Student: The target is a GST C-terminal domain-containing protein from Ktedonobacteraceae, possibly just one domain of it: MIMNRDNPSDPLTAFNAIVDQFLRECCTLGEQYTIEDSLLFANFHAYWKHITADTSYPALLGQFRVALTQRKFHATGGKRPTWHGITLR

The starting design is an antibody Fv, numbered sequentially along each chain: VH: QVQLVQSGAEVKKPGASVKLSCKASGYTFTNVLMHWVRQAPGQSLEWLGWIYPEDGETQYSQKFQDRVTITRDTSARTSYMELSSLRSGDTAVYFCARDFSFAPQGLIAYWGKGTLVTVSS VL: DIQMTQSPDSLAVSLGERATINCKSSQSLSYYYDYTYFLAWYQQKPGQPPKVLIYWTSNRYSGVPDRFSASGSGTDFTLTISSLQAADVAVYYCHQSSPDTDTFGQGTKVEIK

Predicted starting complex, target first:
Amino acid sequence: MIMNRDNPSDPLTAFNAIVDQFLRECCTLGEQYTIEDSLLFANFHAYWKHITADTSYPALLGQFRVALTQRKFHATGGKRPTWHGITLR
Amino acid sequence: QVQLVQSGAEVKKPGASVKLSCKASGYTFTNVLMHWVRQAPGQSLEWLGWIYPEDGETQYSQKFQDRVTITRDTSARTSYMELSSLRSGDTAVYFCARDFSFAPQGLIAYWGKGTLVTVSS
Amino acid sequence: DIQMTQSPDSLAVSLGERATINCKSSQSLSYYYDYTYFLAWYQQKPGQPPKVLIYWTSNRYSGVPDRFSASGSGTDFTLTISSLQAADVAVYYCHQSSPDTDTFGQGTKVEIK
């Protein structure tokens, strides 16, 4: 059965590909690492603006948090959420 | 299946306090914000605050911060809301409601059925 | 600090016609960066808790019909019901979430004309 996940015109498929590229190119993984959500997103946002020539994508922060959670990253929450297992290169 | 089961109706006199409970099931209680929201009869929704159950961090509405306390018992998967110095204007239905996530993101998808608190002399 | 003002307070619309509800915030909701508006719309029927319709300005929640749509930015936000049905008679609330506070609008009652 072939799923239609690979259609480049699908906004969600394109978004997830950019998230994967960001994680690969800009981040370092390790159990010891943490990073504040605001700092990680600031870097993703700059990356998004560069890669897409600042294409509008509604609620980019919320979508980014969902994408990280779907990839099994864990955050401690509250007013200043912090991601575990990841930081910037 | 996410469920939020709230405690029963309360009748209180002015000047008293009330403590309501909200028992959660069907999700990881500690990792998701819980909101408390009230609604007086025929009136608008009013946000009271949220709690992050893992560490007990809270954020309160400026209007209620002097009188509201939100707590939790992680082993019982239960949040509590206590409102002190009650007055007739506090007569309302009080809801607990689960956010989508570990941070406030405006997606409050799961609501309890609410608890009526009546304040009368 | 942030006030959310809805207009109109009540709205009567014929079955099958379009209903439009506006929500205005007292200050811009762009707290984190461009594209980060945490603005939602809720439907509430008598005796029931609110039900989320739209989150993050324009995203329909799972199971919400296509006739509900929403848009906006900055301080001005809109909920549209493209073809009103009897089941849509309710009070509608906008809601913003920020790091320091959450705020509901005062509500808009939608009725059949």

How does it sit?

Tutor: Structures and binding changes here all come from computation, not lab measurement. Light-chain CDR-L1 lies against the target's Phe41, His45 and Leu61. Heavy-chain Phe102 packs among the target's Arg65, Ala75, Pro81 and Trp83, while heavy-chain Trp50 and Tyr52 cover the target loop around Gly78. Light-chain Asp100 forms a salt bridge with that loop's Lys79.

Student: The first trial puts phenylalanine in place of light-chain Tyr33 and Thr36, and tryptophan in place of light-chain Pro99. How does modelled binding compare with the start?

Tutor: It is predicted to be far worse. Tyr33 and Thr36 originally pack on the target's Phe41, and Pro99 grazes its Lys79. The variant has no reliable pose, so the cause is unclear.

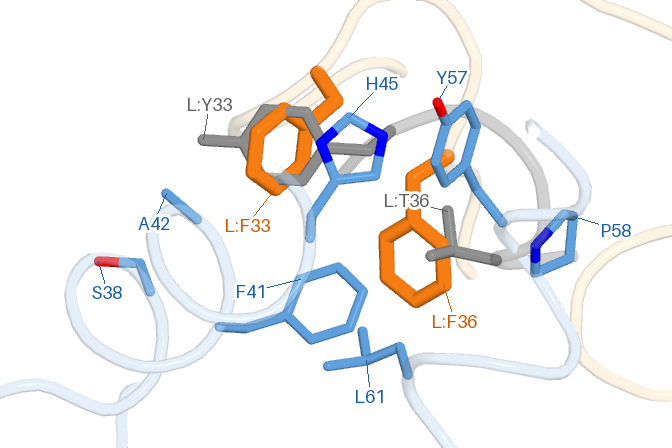
Light-chain Phe33 and Phe36 near the target's Phe41, His45 and Leu61, with old side chains gray, new ones orange and target residues blue. Dashes in these pictures mark polar contacts in a single prediction; the text counts only contacts that most of the models share.

Student: Which way does computed binding move with phenylalanine in place of light-chain Tyr33 and Thr36, and glycine in place of light-chain Tyr35?

Tutor: Upward, in the prediction, making this the working design. Both phenylalanines pack on the target's Phe41, and Phe36 reaches its His45 and Leu60, a plausible match of rings to a largely nonpolar patch. Gly35 gives up the tyrosine's hydrogen bonds, but light-chain Tyr32 gains bonds to the target's Asp37 and Arg65.

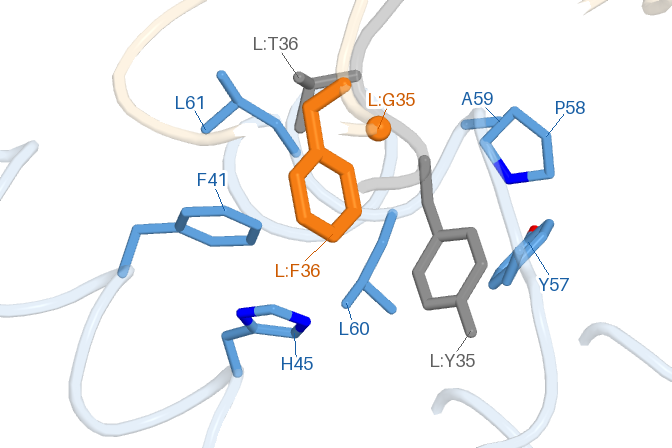
Light-chain Phe36 and Gly35 near the target's Phe41, His45 and Leu60.

Student: Is predicted binding tighter with glutamine in place of heavy-chain Pro104, proline in place of heavy-chain Gln105, and tryptophan in place of light-chain Pro99?

Tutor: Yes, it is modelled as tighter, and all three carry forward. The pose shifts. Gln104 makes no lasting contact, while Pro105 trades a hydrogen bond to the target's Arg65 for packing on its Leu61. Trp99 makes a backbone hydrogen bond to the target's Lys79, and light-chain Tyr31 gains a bond to its Arg80. No single change can claim the credit.

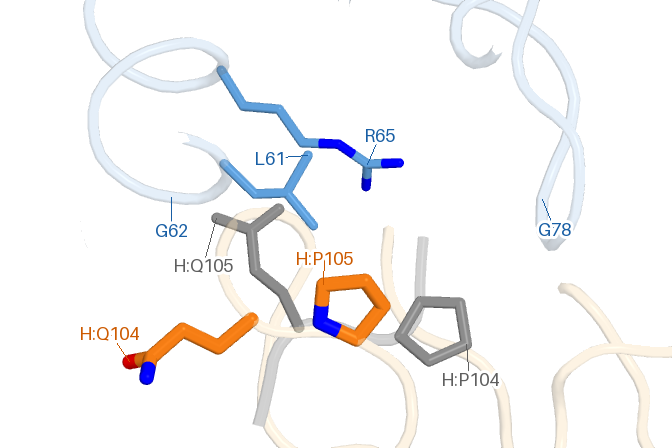
Heavy-chain Gln104 and Pro105 near the target's Leu61 and Arg65.

Student: Is it expected to bind less well with histidine in place of heavy-chain Val32, tyrosine in place of light-chain Phe33, and proline in place of light-chain Trp99?

Tutor: Yes, far less well, by prediction. Heavy-chain position 32 stays out of contact. Tyr33 keeps the target's His45 but loses Phe41 and Tyr57, and Pro99 loses the bond to Lys79. The pose moves, pulling heavy-chain Phe102 off the target's Arg65.

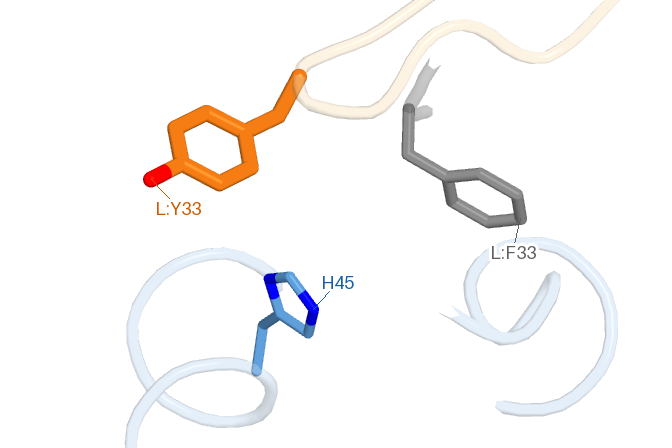
Light-chain Tyr33 by the target's His45, with the old binder laid onto the new pose.

Student: In the light chain, what do phenylalanine in place of Tyr31, tyrosine in place of Phe33, and glutamate in place of Asp100 do to modelled affinity?

Tutor: They lower the predicted affinity. Glu100 keeps the salt bridge to the target's Arg80, but Phe31, lacking a hydroxyl, loses its bond there and its packing. Tyr33 leaves the target's His45 to bond with Asp37 and Arg65, which apparently does not compensate.

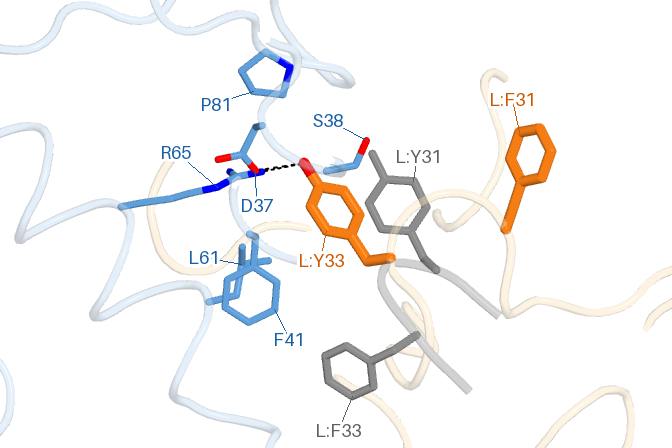
Light-chain Tyr33 and Phe31 with the target's Asp37, Ser38 and Arg65.

Student: How does the binder compare with the working design given lysine in place of light-chain Tyr32, threonine in place of light-chain Phe36, and tryptophan in place of light-chain Ser97?

Tutor: It is expected to bind far worse, and no dependable pose emerges. Tyr32 normally bonds to the target's Asp37 and Arg65 while packing on Phe41 and Leu61. Lysine probably cannot do both jobs, though Phe36's packing and Ser97's bond to the target's Lys79 are also at stake.

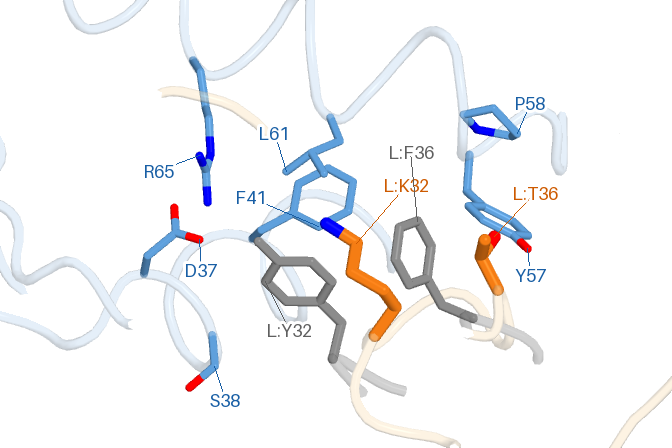
Light-chain Lys32 and Thr36, laid onto the earlier pose near the target's Asp37, Leu61 and Arg65.

Student: Where is binding predicted to go with glutamine in place of heavy-chain Pro105, and tyrosine in place of light-chain Phe33 and Phe36?

Tutor: Computed binding goes down. Gln105 bonds to the target's Arg65, Tyr36 to its backbone, and Tyr33 again to its Asp37 and Arg65. Meanwhile light-chain Tyr32 loses its bond to Asp37, and light-chain Tyr31 lets go of Arg80. New hydrogen bonds may simply displace useful ones.

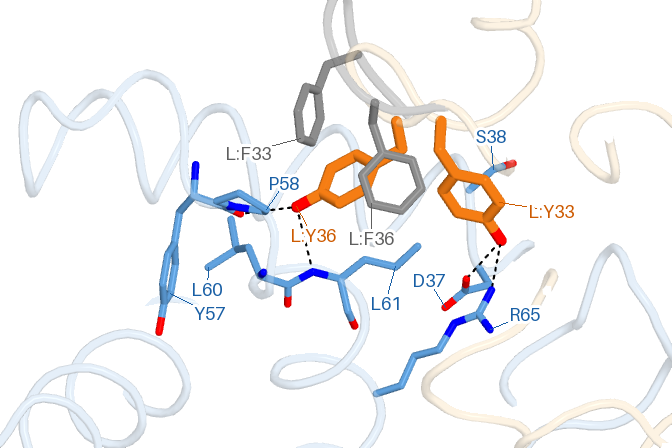
Light-chain Tyr33 and Tyr36 near the target's Asp37, Leu61 and Arg65.

Student: Is the light chain expected to give tighter binding with tyrosine in place of Phe38, proline in place of Ser97, and phenylalanine in place of Asp100?

Tutor: No, predicted binding is far weaker, and the pose is uncertain. Phe38 ordinarily packs on the target's Leu61, and Ser97 bonds to its Lys79. Proline constrains the backbone, and phenylalanine cannot replace Asp100's salt bridge to the target's Arg80; either could matter.

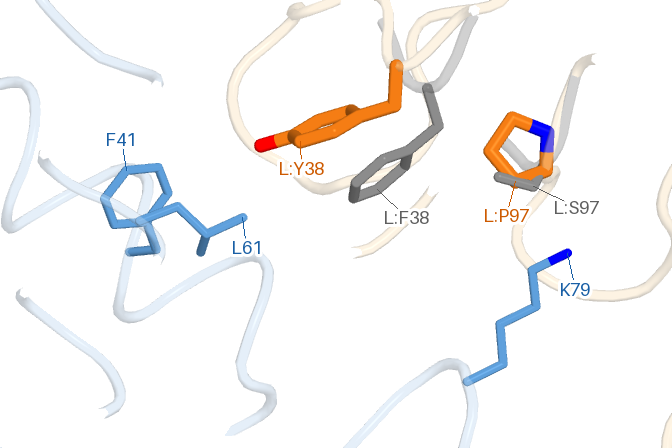
Light-chain Tyr38 and Pro97, laid onto the earlier pose near the target's Leu61 and Lys79.

Student: Is computed binding poorer with arginine in place of heavy-chain Ala103 and lysine in place of light-chain Tyr37?

Tutor: Yes, it is modelled as poorer. Arg103 packs on the target's Gly62 and Val66, which alanine only brushes. Position 37 stays out of contact, but neighbouring Phe38 loses the target's Leu61. Added positive charge near the target's Arg65 may be unwelcome.

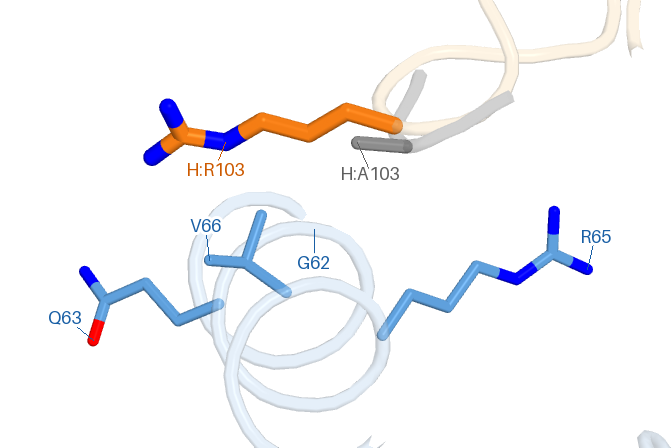
Heavy-chain Arg103 near the target's Gly62, Arg65 and Val66.

Student: What happens to modelled affinity with glutamine in place of light-chain Phe33, leucine in place of light-chain Phe36, and tryptophan in place of light-chain Ser98?

Tutor: Predicted affinity falls sharply. Gln33 leaves the target's Phe41, His45 and Tyr57, Leu36 moves from its Leu61 to Pro58, and Trp98 loses serine's backbone bond to its Arg80. Both the aromatic patch and the loop lose partners.

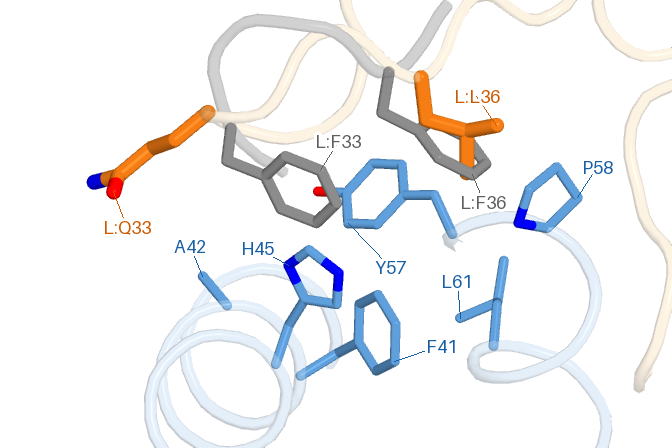
Light-chain Gln33 and Leu36 near the target's Phe41, His45 and Pro58.

Student: How does predicted binding compare when the heavy chain has glutamine in place of Tyr52, leucine in place of Asp55, and tyrosine in place of Phe102?

Tutor: It is computed to be far worse, with no trustworthy pose. In the working design, Tyr52 lies on the target's Gly77 and Gly78, and Asp55 is peripheral. Glutamine removes that flat ring, while an added hydroxyl may fit poorly in Phe102's pocket beside the target's Trp83.

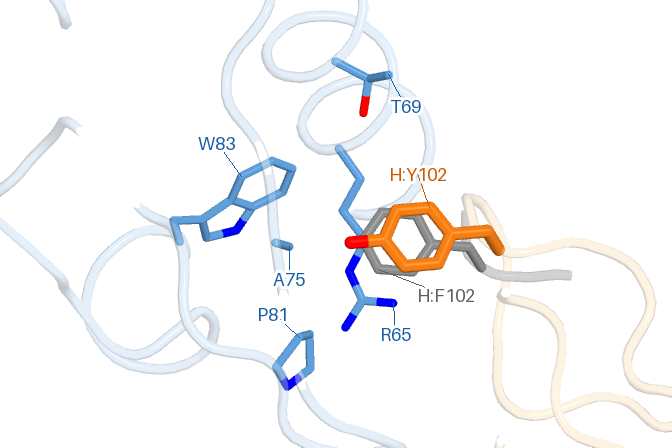
Heavy-chain Tyr102 among the target's Arg65, Ala75, Pro81 and Trp83.

Student: Which direction does computed binding take with methionine in place of light-chain Asp100 and phenylalanine in place of light-chain Asp102?

Tutor: Steeply downward, by prediction, without a settled pose. These aspartates pair with the target's Arg80 and Lys79, respectively. Neutral replacements cannot form salt bridges, which suggests this basic loop needs acidic partners.

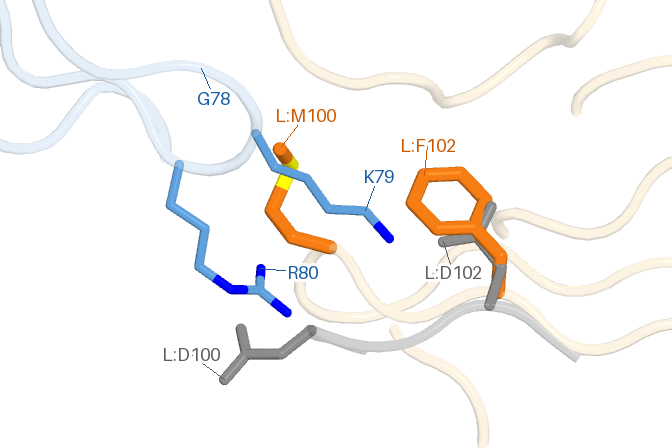
Light-chain Met100 and Phe102, laid onto the earlier pose near the target's Lys79 and Arg80.

Student: Is it predicted to bind more tightly with threonine in place of heavy-chain Phe102, tryptophan in place of light-chain Phe36, and valine in place of light-chain Thr101?

Tutor: No, far less tightly is the prediction, and the pose is unresolved. Threonine is probably too small for Phe102's pocket, though tryptophan could also crowd the target's Leu61. Thr101 only skims the target's Lys79 to begin with.

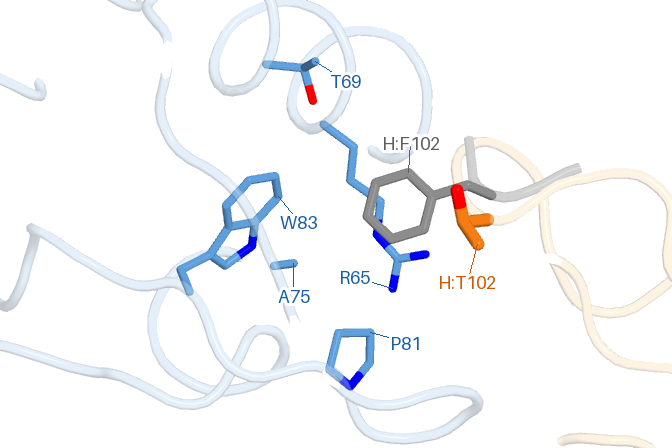
Heavy-chain Thr102 among the target's Arg65, Pro81 and Trp83.

Student: Does modelled binding suffer with serine in place of light-chain Phe36 and proline in place of light-chain Trp99?

Tutor: Yes, it is expected to suffer greatly. Ser36 loses the target's Leu61, and Pro99 packs on its Arg80 instead of bonding to Lys79. As with the previous return to Pro99, the pose shifts and heavy-chain Pro105 leaves Leu61, hinting that position 99 helps set the binder's orientation.

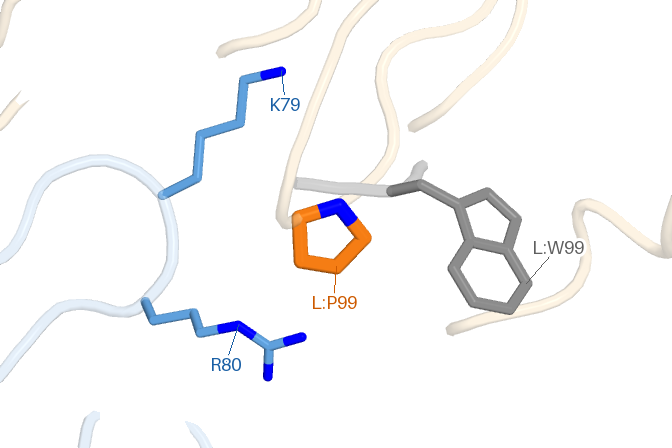
Light-chain Pro99 by the target's Lys79 and Arg80, with the old binder laid onto the new pose.

Student: How is affinity expected to respond to alanine in place of heavy-chain Asp55, leucine in place of heavy-chain Phe102, and tryptophan in place of light-chain Tyr32?

Tutor: Modelled affinity drops a long way, leaving no credible pose. Asp55 has little contact to lose. Leucine may underfill Phe102's pocket, and tryptophan lacks the hydroxyl Tyr32 offers the target's Asp37 and Arg65.

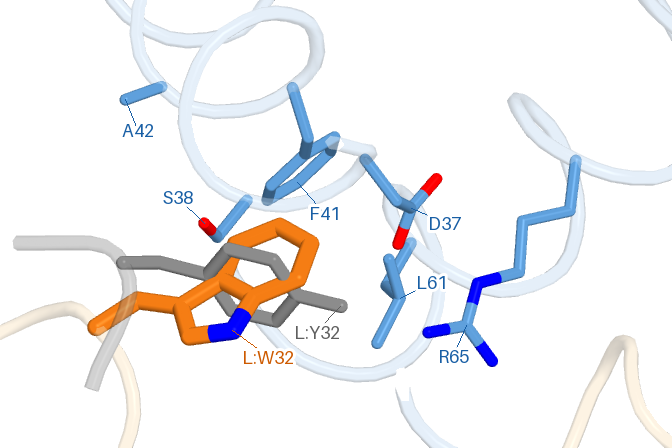
Light-chain Trp32 near the target's Asp37, Phe41 and Arg65.

Student: How does the binder compare after glutamate in place of heavy-chain Asp99 and alanine in place of light-chain Tyr37?

Tutor: It is predicted to bind better, and becomes the working design. Neither position holds a steady target contact before or after. Heavy-chain Pro105 gains packing on the target's Arg65, while light-chain Phe36 loses its Leu61 contact. The contacts do not explain the gain; the loops may settle differently.

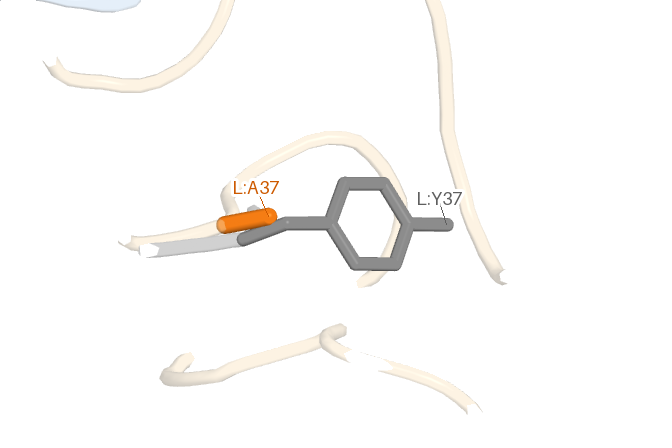
Light-chain Ala37, with no target residue close enough to draw.

Student: Which way does computed binding go with glutamine in place of light-chain Tyr31 and aspartate in place of light-chain Ser97?

Tutor: Far downward, in the prediction. Asp97 gains a salt bridge to the target's Lys79, but Gln31 loses tyrosine's packing on the target's Ser38 and Arg80 and its bond to Arg80. Another charge pair seemingly cannot make up for that.

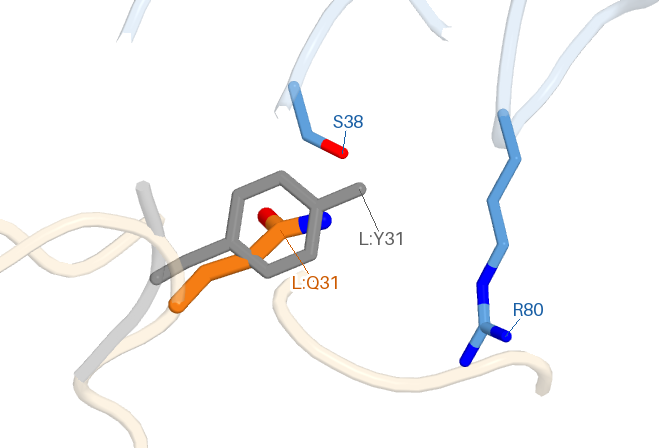
Light-chain Gln31 near the target's Ser38 and Arg80.

Student: Is predicted binding tighter with glutamine in place of heavy-chain Leu33, glutamate in place of heavy-chain Pro105, and tryptophan in place of light-chain Ser98?

Tutor: No, it is computed to be far weaker, and the pose is doubtful. Leu33 normally packs on the target's Gly78 and Lys79, and Pro105 on its Leu61 and Arg65. Polar replacements may spoil that packing, while tryptophan could disturb Ser98's bond to the target's Arg80.

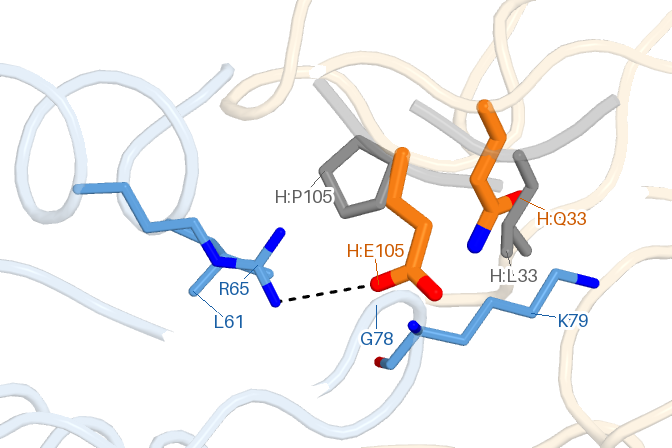
Heavy-chain Glu105 and Gln33 near the target's Leu61, Arg65, Gly78 and Lys79.

Student: Which design is best overall?

Tutor: The one carrying heavy-chain Glu99, Gln104 and Pro105 with light-chain Phe33, Gly35, Phe36, Ala37 and Trp99. It is predicted to bind far better than the start, with a confidently modelled interface: VH: QVQLVQSGAEVKKPGASVKLSCKASGYTFTNVLMHWVRQAPGQSLEWLGWIYPEDGETQYSQKFQDRVTITRDTSARTSYMELSSLRSGDTAVYFCAREFSFAQPGLIAYWGKGTLVTVSS VL: DIQMTQSPDSLAVSLGERATINCKSSQSLSYYFDGFAFLAWYQQKPGQPPKVLIYWTSNRYSGVPDRFSASGSGTDFTLTISSLQAADVAVYYCHQSSWDTDTFGQGTKVEIK

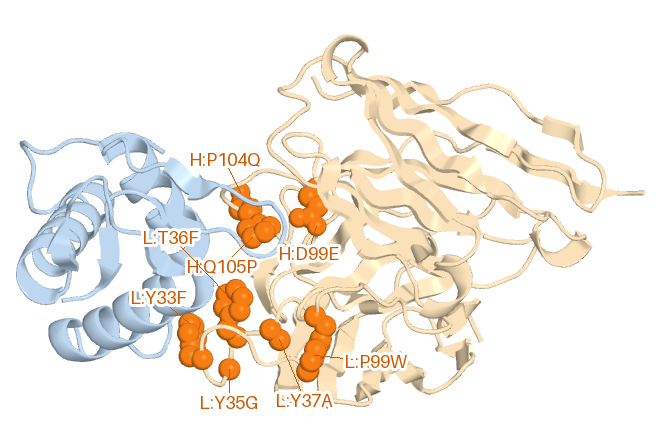
The final complex, with the target pale blue, the binder pale orange and side chains that differ from the start as orange spheres.

Student: What does this target want from a binder?

Tutor: The predictions favor nonpolar packing on its helices: light-chain Phe33 against Phe41 and His45, and light-chain Phe38 and heavy-chain Pro105 against Leu61. They favor phenylalanine at heavy-chain 102, in the pocket by the target's Trp83, and tyrosines at light-chain 31 and 32, which both pack and hydrogen-bond.

On the target's Gly77 to Arg80 loop, they favor packing from heavy-chain Leu33, Trp50 and Tyr52, backbone bonds involving light-chain Ser97, Ser98 and Trp99, and negative charge at light-chain 100 and 102.

They disfavor neutralizing those acids, replacing heavy-chain Phe102, restoring light-chain Pro99, and trading established packing for extra polar contacts. Since the changes come in groups, each single-residue preference remains an inference.